Substitutions in a nanobody against a bacterial YgiT-type zinc finger domain-containing protein

Target sequence: MKCVICKTGQTHPGTTTVTLQRANTVVVIRDVPAEICENCGEHYLSEPTAKRVYADADETARRHVEVEIQRYAA

Starting nanobody, numbered sequentially along the chain: QVQLQESGGGLVQAGGSLRLSCAVSGSDEYLEDDDWYRQAPGKQRELVASLDSDNGTDYADSVKGRFTITRDNAKNTVYLQMNSLKPEDTAVYYCHAPFLYDFDDHLIVHYWGQGTQVTVSS

This is the structural model for those sequences.
Amino acid sequence: MKCVICKTGQTHPGTTTVTLQRANTVVVIRDVPAEICENCGEHYLSEPTAKRVYADADETARRHVEVEIQRYAA
Amino acid sequence: QVQLQESGGGLVQAGGSLRLSCAVSGSDEYLEDDDWYRQAPGKQRELVASLDSDNGTDYADSVKGRFTITRDNAKNTVYLQMNSLKPEDTAVYYCHAPFLYDFDDHLIVHYWGQGTQVTVSS
């Protein structure tokens, strides 16, 4: 796909790390499936992947931890 | 949440024309970067046309000069005008666009429509 940020690069399937802020909790989710721009490195998630990432982050925030690092469960 | 809904597909004879529409609803329009893809039976999904936020266009070589992508911002709708249709253009056509999924996290998500069937008979 054509990158919307740099407007010149092509995106390719890969994995990325997504960092989310939830109140006093920072959630870092590694190995998230994404399209990644070859030129600028911007990542793009599918809607199902994004929904899963946000669900996992919300669950983590309910446990009242300050920081959690987890791996995306494909 | 974003919804992309295609319409305007159908059966047409070779040499005919169709206009596909992709109605965008459920979110704001931060990115305004829109694509049409198609997938024929037994083939992989391929890019047909793209329209970026600066009105730059790009087309697959197989459709160049026959297809035109446009956007009507007043209606939040993207169009694909398909002229001089060939049997090889027979496919399910998908609208695709990246959107800002969550403003605070600055996360970009690719959305797909459900597709509209285009069938070109000889």

The structures and the direction of every binding change are computed, and none has been checked by experiment.

1. After Asp105Gly and Ile108Val, both in CDR3, the binder is predicted to hold the target far more loosely than the baseline (the best design so far) does. Asp105 originally touches target Leu20, forms a salt bridge with Arg22 and hydrogen-bonds to Tyr54, while Ile108 rests against target Ile5, Glu42 and Tyr44. Both substitutions remove side-chain material, but the mutant has no reliable bound structure, and neither can be singled out.

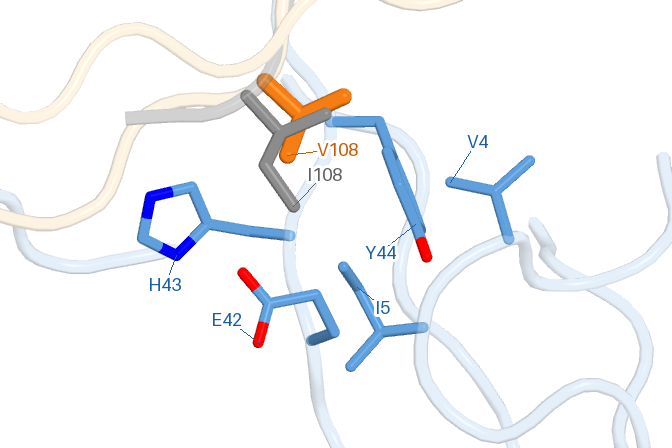
Ile108Val near target Ile5, Glu42 and Tyr44, with the old side chain gray, the new one orange and target residues blue. The close-ups each come from a single predicted structure, whose polar contacts are dashed; the discussion ignores those that don't recur across predictions.

2. Looking at Val109Phe with Tyr111Trp, the computed binding verdict is strongly unfavorable. In the baseline, CDR3's Val109 lies along target Leu45, Ser46 and Glu47, and Tyr111 also meets Glu47. Enlarging both may crowd this stretch, though the complex is too uncertain to show it.

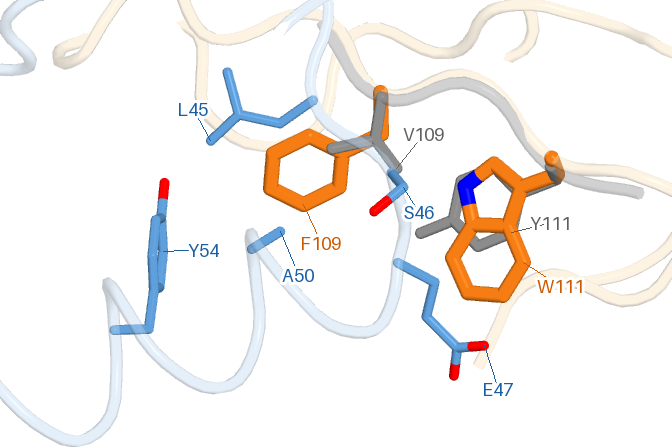
Val109Phe and Tyr111Trp with target Leu45, Ser46, Glu47, Ala50 and Tyr54.

3. With Asp102Ala in CDR3, the target is predicted to be engaged about as well as by the baseline. Alanine touches target Tyr54 just as aspartate does, suggesting that the carboxylate adds little at this stage. Asp102 stays.

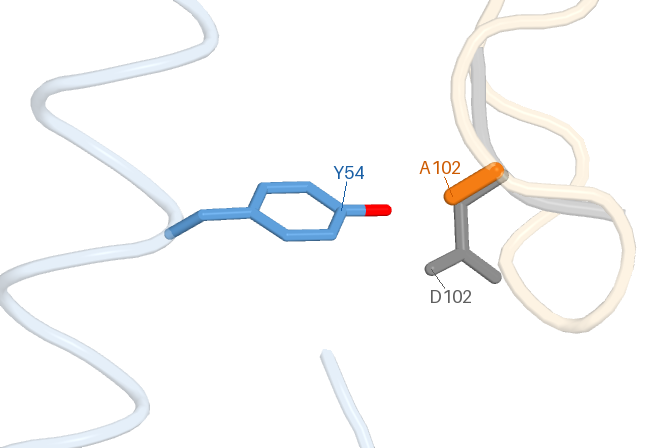
Asp102Ala beside target Tyr54.

4. In silico, the Leu107Ile mutant's affinity improves over the baseline. This CDR3 side chain trades target Leu45 for Leu20 while keeping Tyr54, and binder Asp102 gains a hydrogen bond to Tyr54. Isoleucine is similarly hydrophobic but branches closer to the backbone, which may seat the loop better. This mutant becomes the baseline.

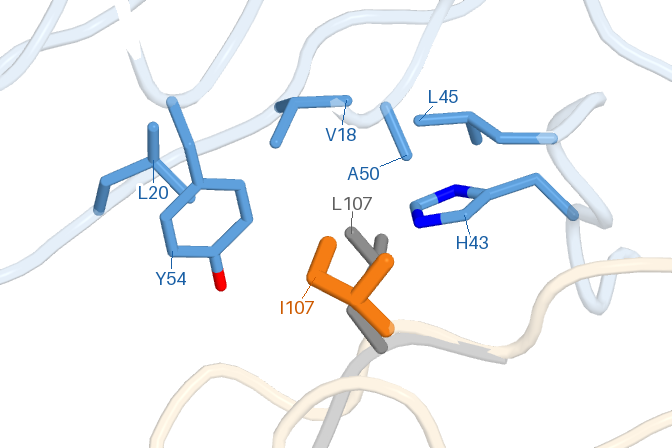
Leu107Ile among target Val18, Leu20, Leu45 and Tyr54.

5. Our model estimates that Val109Ile diminishes binding. The longer side chain keeps target Glu47 and reaches Ala50, but leaves Leu45 and Ser46. Binder Tyr101 loses Ala50 and Ile107 loses Leu20, so even one added carbon seems enough to displace neighbors.

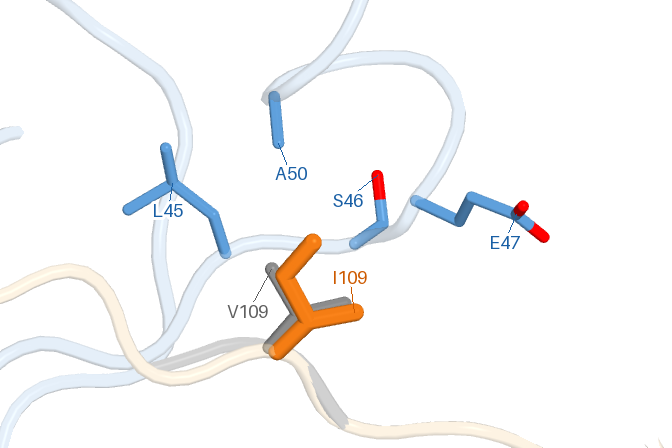
Val109Ile with target Leu45, Ser46, Glu47 and Ala50.

6. Relative to the baseline, Tyr101Phe plus Ile108Thr makes a much poorer predicted binder. In CDR3, Phe101 retains tyrosine's contacts with target Ala50 and Tyr54. Thr108 keeps Tyr44 and the backbone hydrogen bond to target Leu45, but lets go of Ile5 and Glu42. That points toward the smaller, polar threonine, although the pairing prevents a firm assignment.

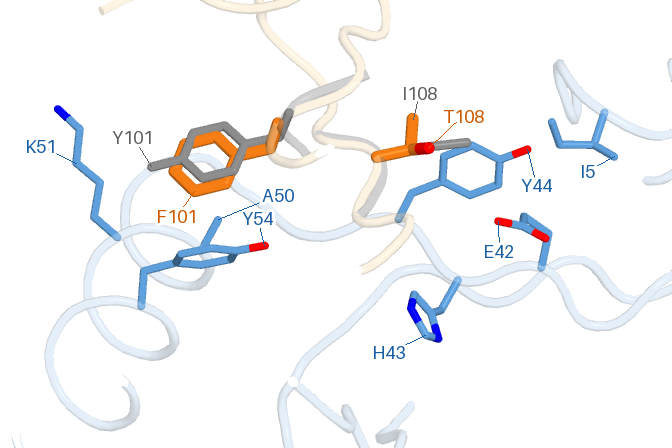
Tyr101Phe and Ile108Thr with target Ile5, Glu42, Tyr44, Ala50 and Tyr54.

7. After Tyr101Trp and Tyr111Pro, the modelled hold on the target is far looser than the baseline's. No dependable complex emerges to show what becomes of Tyr101's contacts with target Ala50 and Tyr54, or Tyr111's with Glu47. Tryptophan adds bulk and proline constrains the backbone, and either could be responsible.

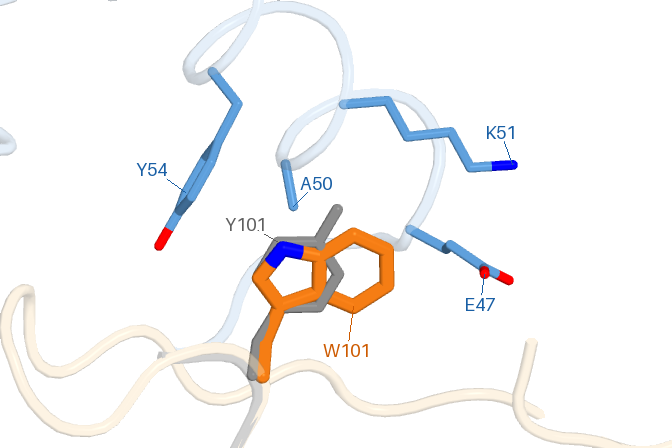
Tyr101Trp near target Glu47, Ala50, Lys51 and Tyr54.

8. For Pro98His in CDR3, the predicted verdict is unfavorable. Histidine keeps proline's contact with target Val4 and adds Tyr44, but the surroundings rearrange. Binder Asp52 switches its salt bridge from target Lys2 to Lys7, while binder Tyr37 and Ser50 gain hydrogen bonds to Lys2. Ser53 loses target Lys7, and Ile107 loses Leu20. Proline's rigidity may matter more than extra reach.

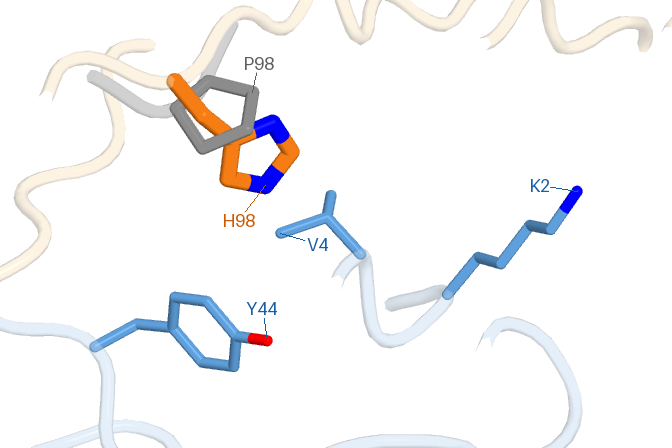
Pro98His with target Lys2, Val4 and Tyr44.

9. With Asp102Tyr in place, the target is expected to be engaged less well than by the baseline. The hydrogen bond to target Tyr54 disappears, and the new ring only grazes that residue. Binder Asp105 also loses its hydrogen bond to the target's Gln21 backbone, and Ile107 loses Leu20. Since alanine is tolerated in the starting design, bulk is a plausible problem.

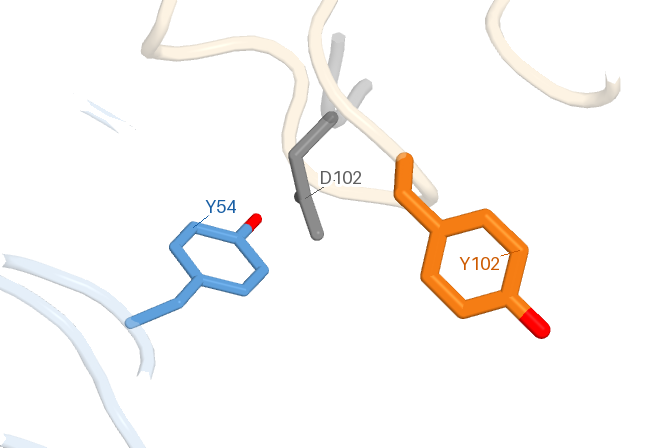
Asp102Tyr beside target Tyr54.

10. In silico, affinity with Phe103Arg in CDR3 rises above the baseline's. Neither side chain makes a persistent contact with the target here, so the contacts do not explain the gain. Arginine might suit an exposed spot in this acidic loop better than a hydrophobic ring does. This mutant is the new baseline.

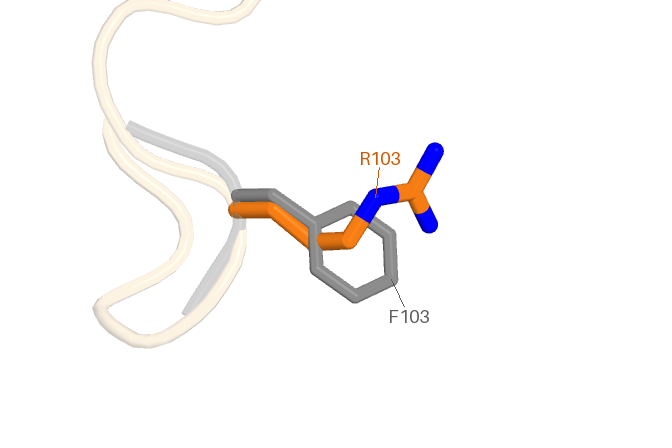
Phe103Arg, with no target residue close enough to be drawn.

11. Our model estimates that Ile108Arg weakens binding. Arginine forms a salt bridge with target Glu42 and preserves the Ile5 and Tyr44 contacts and the backbone bond to Leu45. Binder Pro98 picks up Tyr44, but Ile107 loses Leu20. The charge pair may not repay the cost of placing a charged group against partly hydrophobic surface.

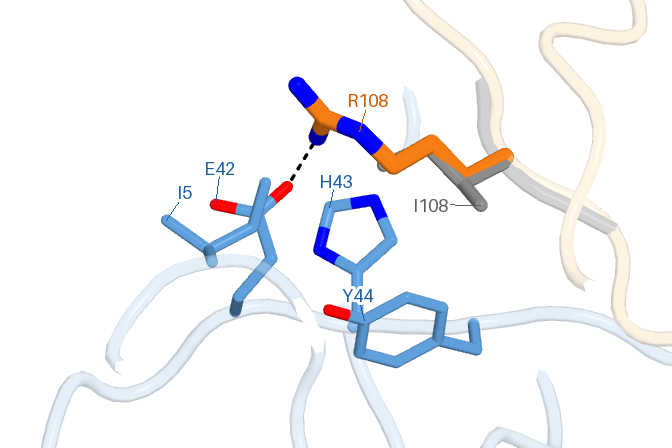
Ile108Arg with target Ile5, Glu42, His43 and Tyr44.

12. Compared with the baseline, Ser53His in CDR2 gives a poorer predicted binder. Serine hydrogen-bonds to target Lys7, whereas histidine finds no lasting partner, and binder Asp52 loses its salt bridge to Lys2. New framework contacts, from Tyr37 to target Met1 and Lys2 and from Leu47 to Lys2, apparently do not compensate.

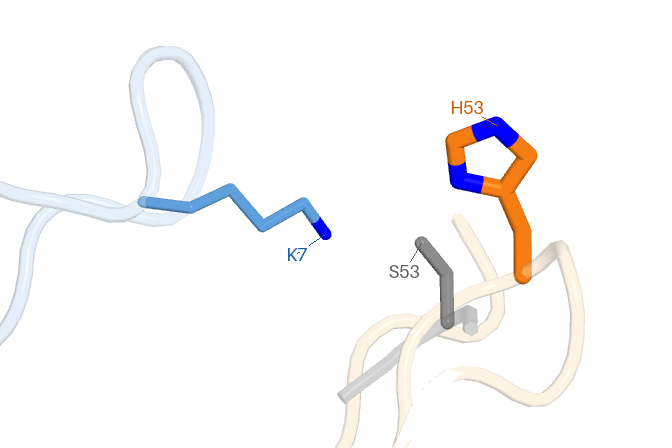
Ser53His near target Lys7.

13. After Pro98Gly, the binder is expected to grip the target far more loosely than the baseline does, and its placement becomes uncertain. Glycine removes the ring that rests on target Val4 and frees the backbone. Together with the histidine result, this suggests that proline helps hold CDR3 in shape.

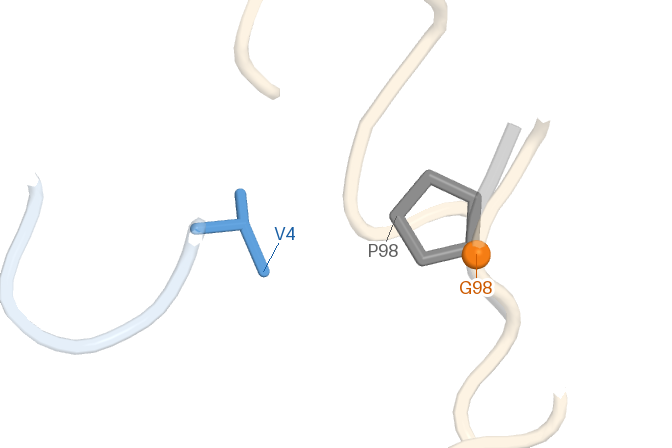
Pro98Gly beside target Val4.

14. Looking at Tyr101Trp alone, the computed verdict is strongly unfavorable. Tryptophan keeps target Ala50 and Tyr54 and adds Lys51, while binder Val109 loses target Leu45. The larger ring may push the loop out of position against the target helix. This substitution could by itself account for the drop in mutant 7.

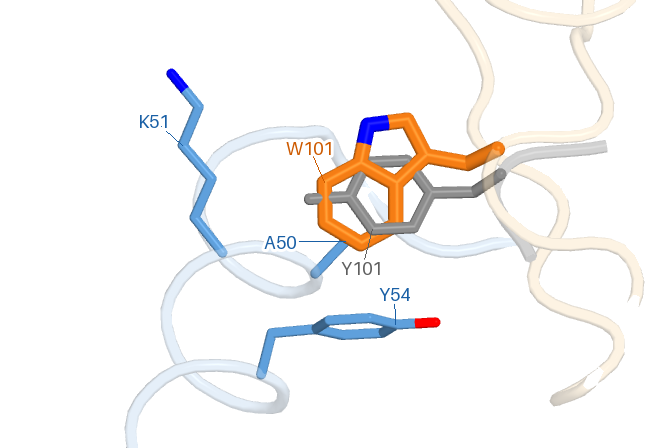
Tyr101Trp against target Ala50, Lys51 and Tyr54.

15. With Phe99Ala and Tyr101Ser in CDR3, the target is predicted to be engaged better than by the baseline. Position 99 has no stable target contact before or after. Ser101 replaces ring contacts at target Ala50 and Tyr54 with a hydrogen bond to Tyr54. Binder Asp102 leaves Tyr54 and Arg103 moves against it, despite coming near the like-charged target Arg22. Binder Tyr37 gains Met1, and Asp105 loses Leu20. Smaller side chains may let the loop resettle, but the credit belongs to the pair, and both enter the baseline.

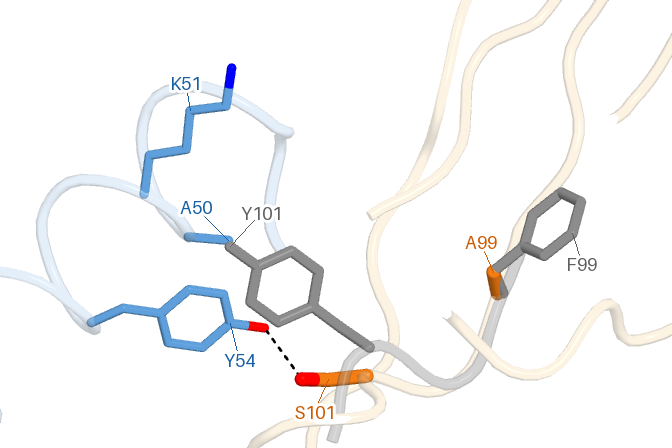
Phe99Ala and Tyr101Ser with target Ala50, Lys51 and Tyr54.

16. In silico, Ile108Arg on this new background lowers affinity sharply. Arginine again adds the salt bridge to target Glu42 while keeping isoleucine's contacts. However, CDR2's Asp52 loses its bond to target Lys2, and Ser53 and Asp54 lose theirs to Lys7. Binder Glu32 gains Val4, and Tyr37 and Leu47 gain Lys2, suggesting a shift of the whole binder that costs more than it returns.

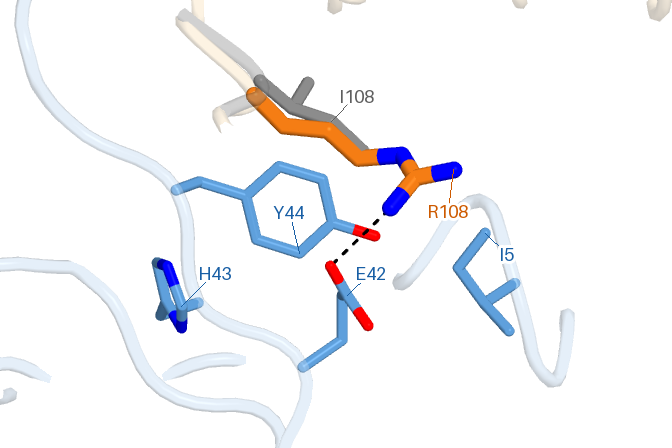
Ile108Arg with target Ile5, Glu42, His43 and Tyr44.

17. Our model estimates that Ile108Arg with His110Tyr greatly diminishes binding. In CDR3, Tyr110 keeps histidine's contacts with target Met1 and Tyr44 and its backbone bond to Leu45, and adds side-chain contact with Glu35, Leu45 and Ser46. Arg108 pairs with Glu42, and the same CDR2 bonds vanish. Arginine alone already causes a large predicted drop, so all we learn about tyrosine is that it offers no rescue.

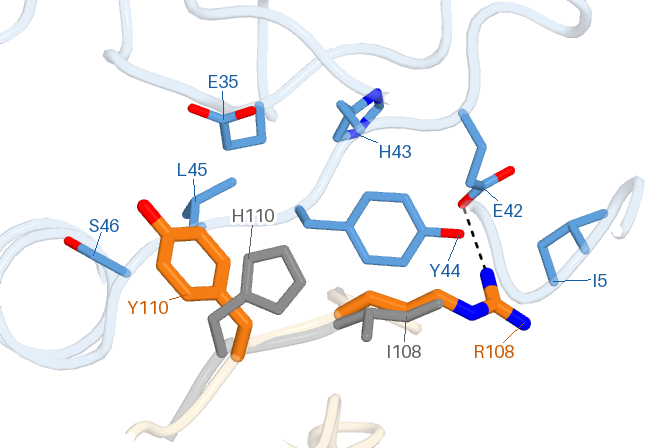
Ile108Arg and His110Tyr with target Ile5, Glu35, Glu42, Tyr44, Leu45 and Ser46.

18. Relative to the baseline, Ile108Phe makes a weaker predicted binder. Phenylalanine reaches the same target residues as isoleucine, and binder Asp105 gains Leu20, Gln21 and Arg22. Yet binder Tyr37, Asp52 and Ser53 lose target Met1, Lys2 and Lys7, respectively. Hydrophobicity alone seems insufficient here, and shape probably matters too.

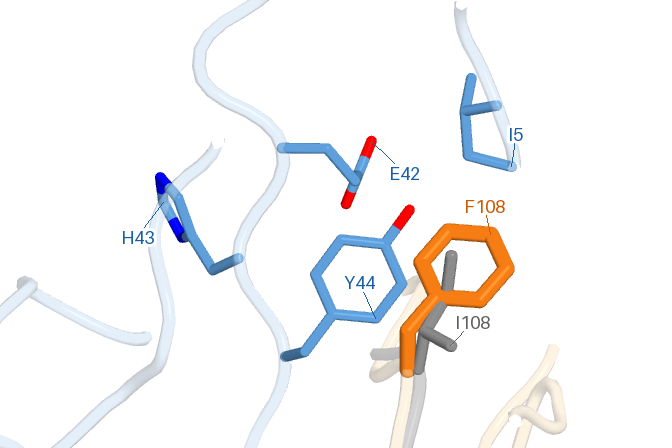
Ile108Phe with target Ile5, Glu42, His43 and Tyr44.

19. After Asp104Glu in CDR3, the binder is predicted to hold on about as tightly as the baseline does. Aspartate's contact with target Leu20 and salt bridge to Arg22 are lost, but binder Asp105 takes over Leu20 and Asp102 takes over Arg22. Asp102 also regains Tyr54, as Arg103 leaves target Tyr54, Asp58 and the vicinity of Arg22. The loop's acidic residues seem able to cover for one another. Asp104 stays.

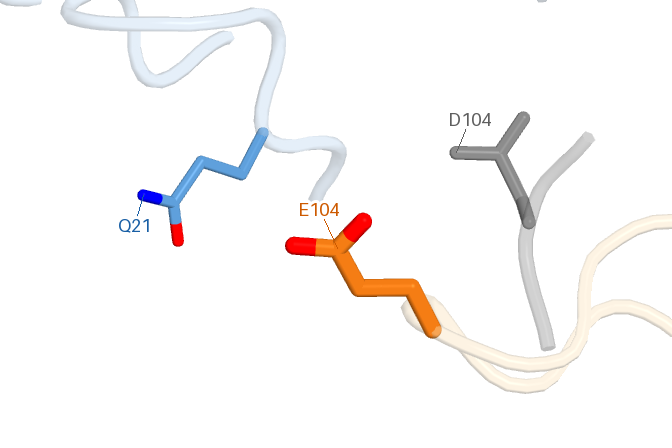
Asp104Glu near target Gln21, with the old binder laid onto the new pose.

The best design overall is mutant 15, which carries Phe99Ala, Tyr101Ser, Phe103Arg and Leu107Ile. It is predicted to bind far better than the start, with a confidently modelled interface.

Final sequence: QVQLQESGGGLVQAGGSLRLSCAVSGSDEYLEDDDWYRQAPGKQRELVASLDSDNGTDYADSVKGRFTITRDNAKNTVYLQMNSLKPEDTAVYYCHAPALSDRDDHIIVHYWGQGTQVTVSS

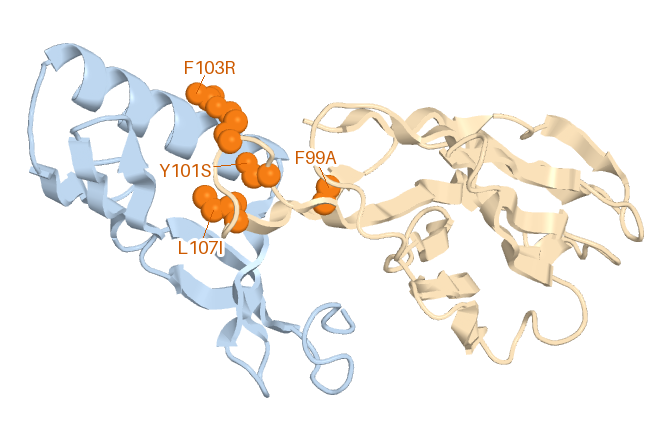
The final complex, with the target pale blue, the binder pale orange and side chains that differ from the start as orange spheres.

The predictions favor a CDR3 whose residues 108 and 110 bond backbone to backbone with target Leu45. Around that anchor they prefer compact hydrophobic side chains: Ile108 against target Ile5, Glu42 and Tyr44, Val109 by Glu47 and Ala50, and Ile107, which ends up against Val18. Rigid Pro98 is preferred at target Val4, and His110 covers Met1 and Tyr44.

At the target helix, the favored arrangement is a small, polar Ser101 bonded to Tyr54, introduced together with Ala99, and Arg103 reaching Tyr54 and Asp58. Target Arg22 is met by a CDR3 carboxylate, though which one seems flexible. CDR2's short polar residues Asp52, Ser53 and Asp54 hold target Lys2 and Lys7, and several weaker predicted binders lose these bonds.

The predictions argue against tryptophan at 101, a large ring at 102, histidine at 53, enlarging Val109, and replacing Pro98 or Ile108. An added contact or salt bridge is a poor guide if the rest of the interface shifts to make room for it.